# Reading an Antibody Interface, One Mutation at a Time

The target is a DUF933 domain-containing protein from unclassified Thermotoga.

Target sequence: MKLEEELKFLPEEEAEVFRREYNLFGDKRKEFFEKVLKLLNLIRFLTATQNEARSWTIKKGSTAYEAAGLIHSDIQKGFIKVEVIPFERYVEFGSLKKAREAGAVETHGKDYIVREGDVIHFLFRA

Starting binder, an antibody Fv (prefix H: for the heavy chain, L: for the light chain, each numbered sequentially): VH: EVQLVESGGGLVQPKGSLKLSCAASGFTFDDYSMNWVRQAPGKGLEWVARIRSERNGYVTYYADSVKDRFTISRDDSQSMLYLQMNNLKTEDTAMYYCVRDIMDYWGQGTSVTVSS VL: DIQMTQSPASLSASVGETVTITCRASGNVNGEVAWFQQKQGKSPQLLVYNADYLDDGVPSRFSGSGSGTQYSLKINSLQPEDFGSYYCQHGPISSATFGGGTKLEIK

Modelled complex:
Amino acid sequence: MKLEEELKFLPEEEAEVFRREYNLFGDKRKEFFEKVLKLLNLIRFLTATQNEARSWTIKKGSTAYEAAGLIHSDIQKGFIKVEVIPFERYVEFGSLKKAREAGAVETHGKDYIVREGDVIHFLFRA
Amino acid sequence: EVQLVESGGGLVQPKGSLKLSCAASGFTFDDYSMNWVRQAPGKGLEWVARIRSERNGYVTYYADSVKDRFTISRDDSQSMLYLQMNNLKTEDTAMYYCVRDIMDYWGQGTSVTVSS
Amino acid sequence: DIQMTQSPASLSASVGETVTITCRASGNVNGEVAWFQQKQGKSPQLLVYNADYLDDGVPSRFSGSGSGTQYSLKINSLQPEDFGSYYCQHGPISSATFGGGTKLEIK
């Protein structure tokens, strides 16, 4: 499978977390959750680090600044910028570094409106 | 790669009008706020106007010096930013730059001269 | 209505020197200050954002610092290609304000 080929260049712990998040999106129960999310006007985005990937649920139309606050108030308080790539493109490259080198990552400020399936890296002052 | 290309500058008489354009490529234009920044000959930078994305309601903001005379607009289907300049004054003479969002990318500029 | 007061307006220095340009905001801007370089005849380029983060590709001899109302751009070991004008900037969503600029001339 195309995903497994991309994951072989990651440490095994990162690959395992990424596989779990990928399976959640591909599960048939996902169709039910997607219908519920649309009814509630919600969307999902992902954060990924070298050691962890997580999904988050937020109101459709929320800004990157608001999304930062959902994750942690310190990320919002120290907000600098976000780097964004759609999940499908992220999987294609296998890492944020490779995606950035390929020009597939977009940089945005506070008022970026988060899209369903965005992989977002928050840069902030700790 | 991100490109911003301004056009539409030129020589115009006081009280005249001019419309500037900026063609954007290499990024998802719809998702970005966009700015116009100008620089009078031999002078510093002056922010002119900002327009937010459609998802932020296309809200516009203007510097006091151009309010009610200039109109910023965008066409997301063509990835174009515009500046309609009316009732031009000699102090509007400047290089006009198309500038993305947090000002991380700048065009080369288009020159506007307002002179009798 | 934040004003950015930049100093000095002009500065002469030799290659190899270290120079510092300062910018004072009329109110607390919480580190939301950017610095731009403009070489003669060229468009401005982002150097530093959010007070002390270098944009990609900016040489490490550039550094930003500051907090509250006081911000600085430092250029270590000045090179010939560093001459030009420098601007600080603060911009909330509804506006943007540039400092008056500093013209850096190489002796």

All structures and outcomes below are computed by a prediction model that judges the interface; none has been confirmed by experiment.

## 1. H:I102L/L:S95F

The starting design is the first parent. H:Ile102, in CDR-H3, only grazes the target's Gly109, and L:Ser95, in CDR-L3, has no steady contact with the target. The first mutation reshapes a greasy side chain; the second swaps a small polar one for a large aromatic ring.

The double mutant outperforms the parent by a large margin in silico and becomes the new parent. H:Leu102 now rests against the target's His108 and Gly109, while L:Phe95 still touches nothing there. The added leucine contact may contribute, but the two mutations are not separated, so neither earns the credit alone.

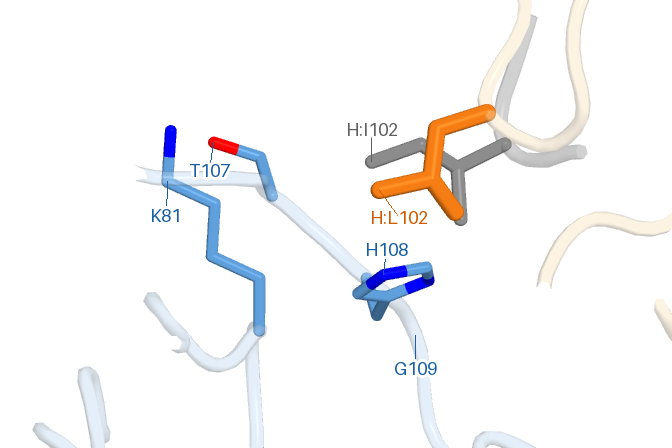
Close-up of H:I102L with the target's Lys81, Thr107, His108 and Gly109; the old side chain is gray, the new one orange and the target blue. Here and below, any dashes link polar atoms that lie close in one sampled model; a bond that most other predictions lack is treated as absent in the text.

## 2. H:Y32H

H:Tyr32, in CDR-H1, lies against the target's Glu106 and His108. Its side chain also hydrogen-bonds to His108 and to the backbone of Thr107. Histidine keeps an aromatic ring, but a smaller one.

The mutation is predicted to be severely damaging, and the parent stays. The model no longer places the complex with confidence, so there are no new contacts to read. A likely reason is size: histidine offers less surface than tyrosine to cover this patch.

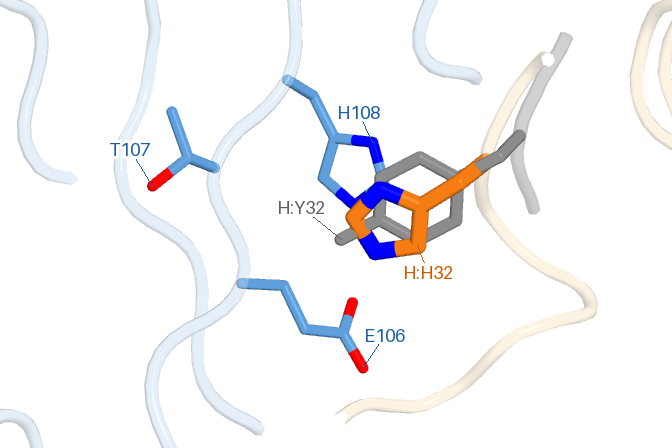
Close-up of H:Y32H with the target's Glu106, Thr107 and His108.

## 3. H:G57S

H:Gly57 sits in CDR-H2 without a steady target contact. Serine adds a small polar side chain.

This mutant falls far below the parent in silico, and it is not carried forward. Its binding pose is uncertain, and the parent's contacts do not explain the drop. Glycine is uniquely flexible, so the loop may not accept a side chain here, though that is only an inference.

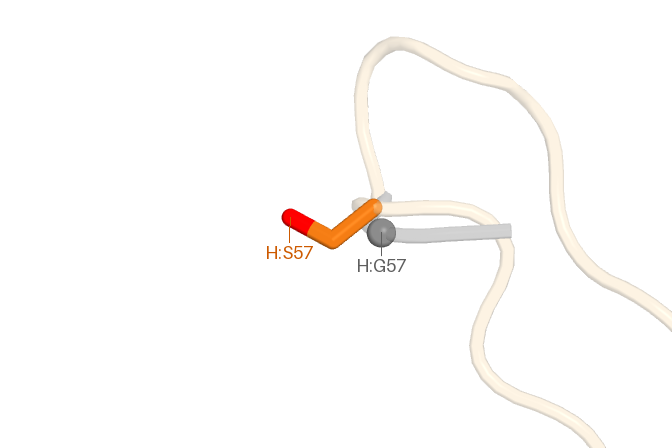
Close-up of H:G57S; no target residue is close enough to be drawn.

## 4. H:M103F/L:V29I

H:Met103, in CDR-H3, and L:Val29, in CDR-L1, both lack steady contact with the target. One mutation brings in an aromatic ring, the other a slightly larger aliphatic side chain.

Together they are predicted to be highly damaging, and the parent is kept. The model loses confidence in the pose. Nothing in the parent's contacts accounts for this, and the pair alone cannot show which mutation matters.

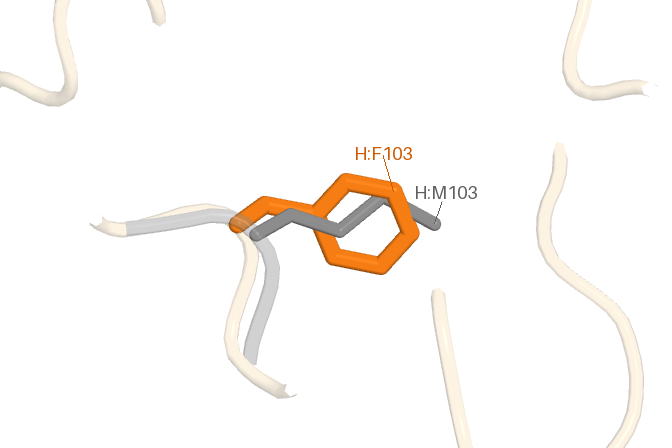
Close-up of H:M103F; no target residue is close enough to be drawn.

## 5. L:V29I

Here the light-chain mutation from the previous pair is tried alone. L:Val29 still makes no steady contact with the target.

The mutation is predicted to be tolerated: the mutant performs about as well as the parent, which remains in place. L:Ile29 does not touch the target either, in keeping with a modest change between two aliphatic side chains. By itself, then, L:V29I does not reproduce the previous drop, which leaves H:M103F or the combination as possible causes.

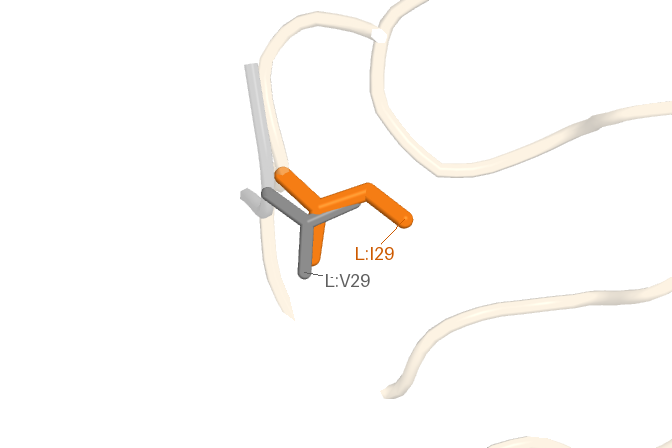
Close-up of L:V29I; no target residue is close enough to be drawn.

## 6. L:V33L/L:I93N

L:Val33, in CDR-L1, has no steady target contact. L:Ile93, in CDR-L3, lightly touches the target's Asp111. The first mutation enlarges an aliphatic side chain; the second replaces a greasy one with a polar amide.

The double mutant underperforms badly in silico, so the parent stands. No reliable pose remains to compare. The contacts offer little explanation, and the two mutations cannot be told apart.

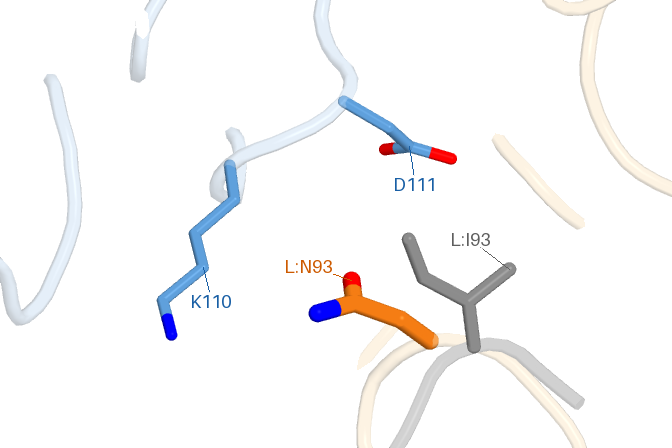
Close-up of L:I93N, laid onto the parent's pose, with the target's Lys110 and Asp111.

## 7. H:D101N/L:E32L

H:Asp101, in CDR-H3, lies close to the target's Asp111, a pairing of like charges. L:Glu32, in CDR-L1, forms a salt bridge with the target's Lys110. Both mutations remove a negative charge.

The result is a large predicted loss, and the parent is retained. The complex is no longer placed confidently. Leucine cannot form a salt bridge with Lys110, which may be part of the cause, but the contribution of H:D101N remains unknown.

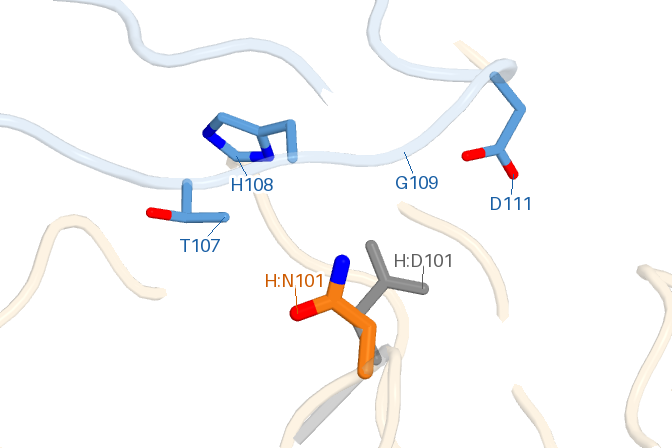
Close-up of H:D101N, laid onto the parent's pose, with the target's Thr107, His108, Gly109 and Asp111.

## 8. H:R55A

H:Arg55, in CDR-H2, lies along the target's Ile113 and Arg115, and its side chain hydrogen-bonds to the backbone of Ile113. It does so despite sharing a positive charge with Arg115. Alanine removes nearly all of that side chain.

The mutation is predicted to be strongly damaging, and the parent does not change. The modelled pose becomes unreliable. Alanine is probably too small to replace the arginine's contacts, and its side chain cannot hydrogen-bond.

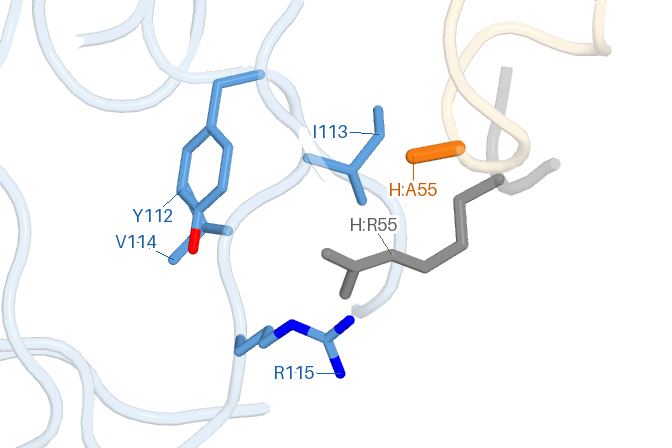
Close-up of H:R55A, laid onto the parent's pose, with the target's Tyr112, Ile113, Val114 and Arg115.

## 9. H:Y32L/L:Y53A

H:Tyr32 again covers the target's Glu106 and His108, with side-chain hydrogen bonds to His108 and the Thr107 backbone. L:Tyr53, in CDR-L2, rests on the target's Ile80. Each mutation replaces an aromatic ring with a smaller aliphatic side chain.

In silico the double mutant underperforms the parent heavily and is dropped. No confident arrangement of the complex survives. Losing two broad side chains plausibly costs contact area, but the pair does not reveal how much each one matters.

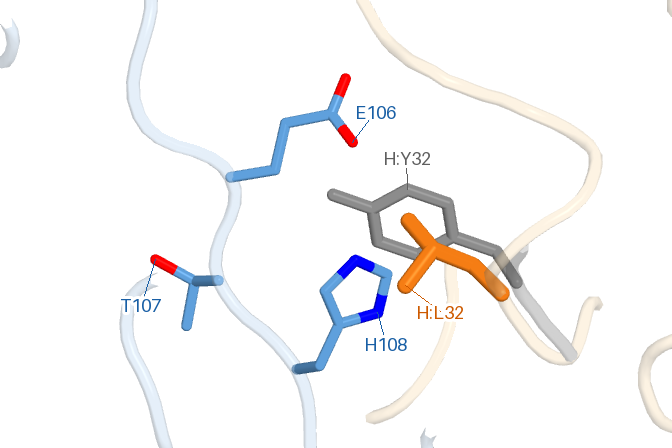
Close-up of H:Y32L, laid onto the parent's pose, with the target's Glu106, Thr107 and His108.

## 10. H:R55K

H:Arg55 returns, with the same contacts to the target's Ile113 and Arg115. Lysine preserves the positive charge and much of the length, but not arginine's broad, flat end group.

Even this conservative mutation is predicted to be very damaging, and the parent holds. The model cannot settle on a pose. Positive charge alone therefore seems insufficient; the larger arginine end group may be what suits this surface.

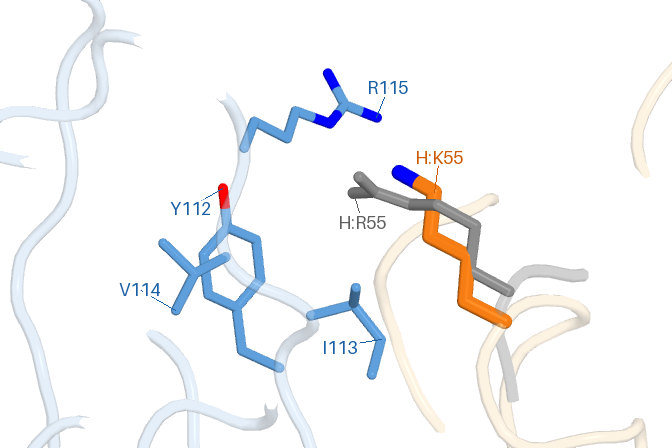
Close-up of H:R55K with the target's Tyr112, Ile113, Val114 and Arg115.

## 11. H:L102P

H:Leu102, which entered with the first double mutant, touches the target's His108 and Gly109 from CDR-H3. Proline is also nonpolar, but smaller and much more rigid.

The mutant performs far worse than the parent in silico, and the leucine stays. The predicted pose is lost. Proline's rigidity may disturb the loop, and its smaller side chain may cover less of the target; the result does not separate these effects.

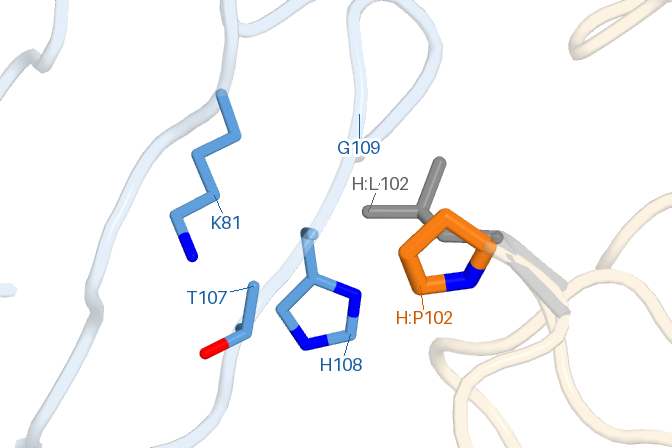
Close-up of H:L102P, laid onto the parent's pose, with the target's Lys81, Thr107, His108 and Gly109.

## 12. L:D55E

L:Asp55, in CDR-L2, has no steady contact with the target. Glutamate carries the same negative charge on a longer side chain.

The mutation is predicted to be advantageous, and the mutant becomes the parent. L:Glu55 now makes slight contact with the target's Lys81, and nearby L:Tyr53 gains contact with the target's Arg125. The extra reach toward a positively charged residue is a plausible reason for the gain.

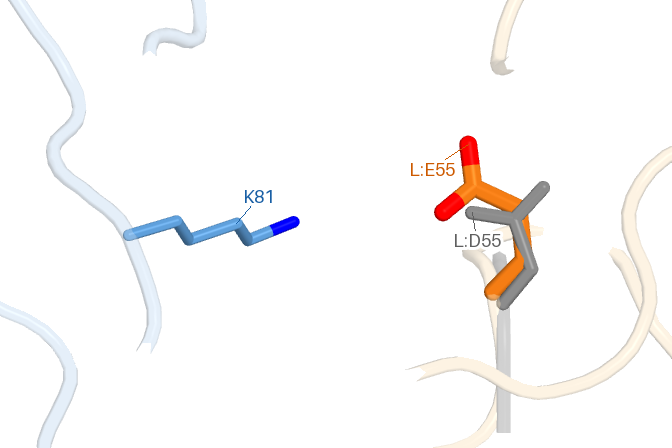
Close-up of L:D55E with the target's Lys81.

## 13. L:G31K

L:Gly31, in CDR-L1, does not steadily touch the target. Lysine introduces a long, positively charged side chain.

This mutant outperforms the parent in silico and takes its place. L:Lys31 now lies against the target's Arg125, even though the two charges are alike. L:Ile93 gains contact with the target's Asp111, while L:Tyr53 gives up its contact with Arg125. The lysine's long side chain may add enough contact to outweigh the unfavorable charge pairing.

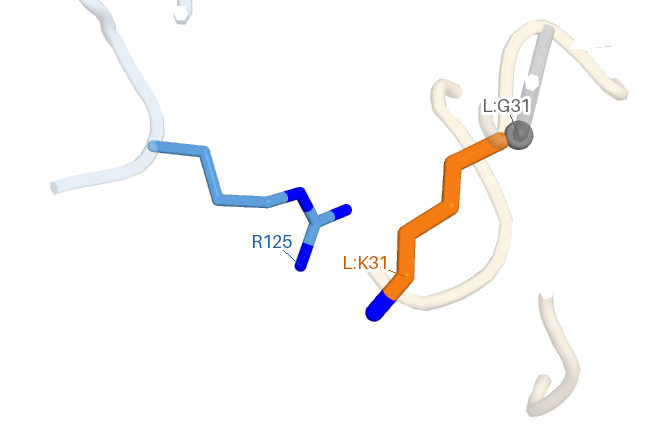
Close-up of L:G31K with the target's Arg125.

## 14. H:M103F/L:V29I

This pair reappears, now in a parent carrying L:Glu55 and L:Lys31. Neither H:Met103 nor L:Val29 has a steady target contact.

This time the double mutant matches the parent closely and is predicted to be tolerated; the parent is unchanged. Both new side chains remain away from the target. The contacts do not explain why the same pair was so damaging earlier, so its effect appears to depend on the background, or the earlier prediction was unreliable.

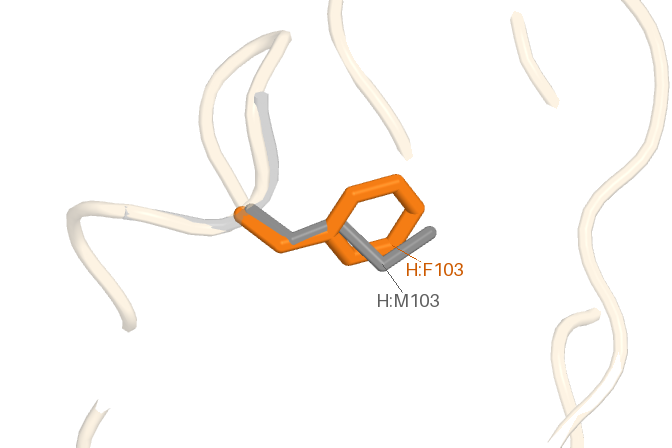
Close-up of H:M103F; no target residue is close enough to be drawn.

## 15. H:Y32T/H:N56F

In the current parent, H:Tyr32 still lies against the target's Glu106 and His108, though its hydrogen bonds are no longer seen. H:Asn56, in CDR-H2, touches the target's Ile113, and its side chain hydrogen-bonds to the backbone of Asp111. Threonine is small and has no ring; phenylalanine is large and nonpolar.

The pair is predicted to be severely damaging, and the parent remains. No dependable pose is left. Threonine covers less surface, and phenylalanine's side chain cannot hydrogen-bond, but the share of each in the loss is unknown.

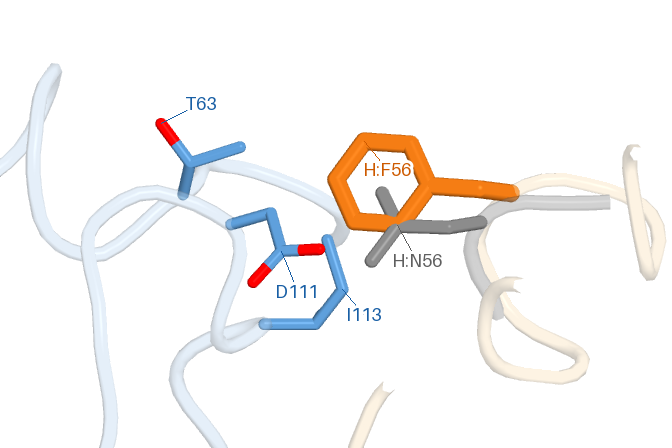
Close-up of H:N56F with the target's Thr63, Asp111 and Ile113.

## 16. L:N30D

L:Asn30, in CDR-L1, has no steady contact with the target. Aspartate is similar in size but adds a negative charge.

Parent and mutant are nearly indistinguishable in silico, so the mutation counts as tolerated and the parent stays. L:Asp30 makes no steady contact either, which fits the small effect.

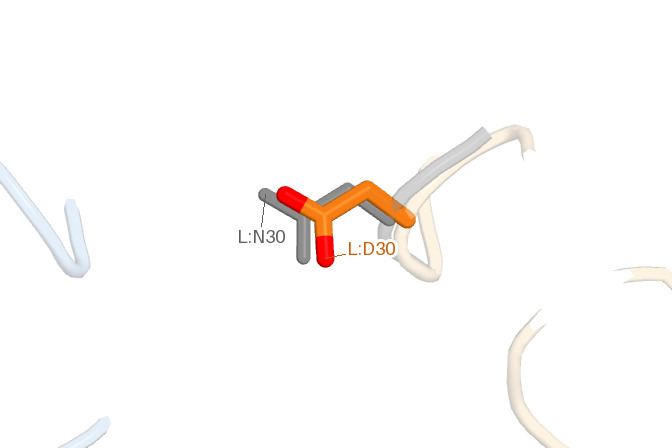
Close-up of L:N30D; no target residue is close enough to be drawn.

## 17. H:M103F

The heavy-chain half of the repeated pair is now tested alone. H:Met103 does not steadily touch the target.

The mutation is predicted to be tolerated, with performance about equal to the parent's, which is kept. H:Phe103 gains no steady target contact. In this background the position seems to accept either side chain, but that does not settle what happened in the earlier one.

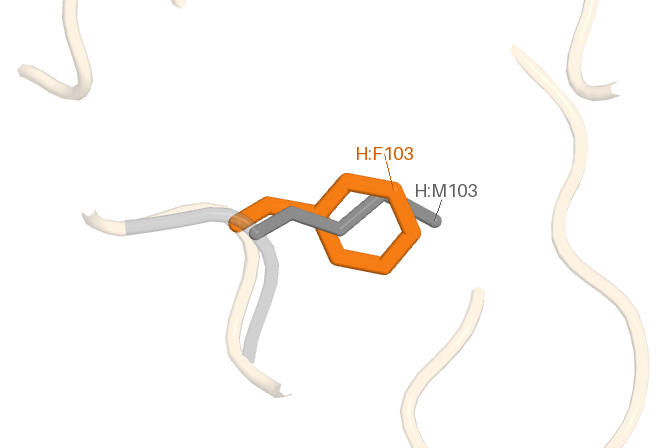
Close-up of H:M103F; no target residue is close enough to be drawn.

The best design overall is therefore the mutant from section 13. It carries H:I102L, L:S95F, L:D55E and L:G31K, and is predicted to be far better than the starting design.

Final sequence: VH: EVQLVESGGGLVQPKGSLKLSCAASGFTFDDYSMNWVRQAPGKGLEWVARIRSERNGYVTYYADSVKDRFTISRDDSQSMLYLQMNNLKTEDTAMYYCVRDLMDYWGQGTSVTVSS VL: DIQMTQSPASLSASVGETVTITCRASGNVNKEVAWFQQKQGKSPQLLVYNADYLEDGVPSRFSGSGSGTQYSLKINSLQPEDFGSYYCQHGPISFATFGGGTKLEIK

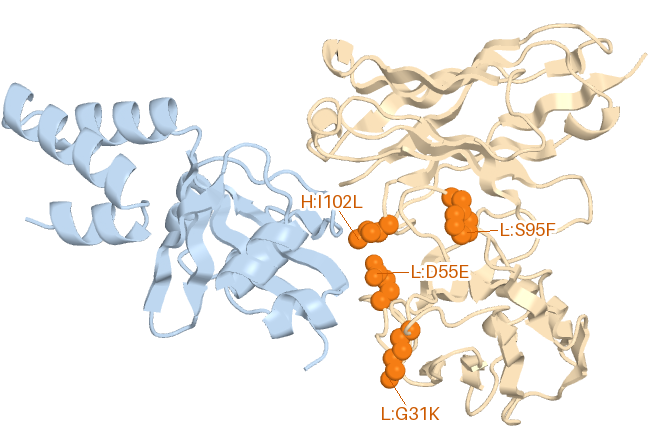
The whole final complex, with the target in pale blue, the binder in pale orange and the side chains that differ from the start as orange spheres.

## What this target wants from a binder

The predictions favor a broad aromatic side chain at H:32, over the target's Glu106 and His108. Histidine fails there alone, and leucine and threonine fail within pairs. They also favor arginine at H:55, beside Ile113 and Arg115, since neither alanine nor lysine replaces it. At H:102, leucine is favored over proline against His108 and Gly109; its advantage over isoleucine is less certain, because it arrived together with L:S95F.

On the light chain, longer charged side chains help at the edge: glutamate at L:55 near Lys81, and lysine at L:31 along Arg125. L:Tyr49 and L:Tyr53 supply aromatic contact with Ile80 and Leu123 in the final model.

The target's charged residues call for opposite charges. The final model pairs H:Asp30 and H:Asp31 with Arg115, H:Arg52 with Asp111, L:Glu32 with Lys110, and L:Asp52 with Arg125. Of these, only L:Glu32 was mutated, and only within a pair, so keeping them is a cautious choice. The same holds for the polar H:Asn56, which hydrogen-bonds to the backbone of Asp111.

It is best to avoid shrinking H:Tyr32 or H:Arg55, placing proline at H:102, or adding a side chain at H:Gly57. H:103, L:29 and L:30 lie away from the target and tolerate the mutations tried in the final background, but they offer no predicted gain. Distance from the target is no guarantee of safety, as H:G57S shows.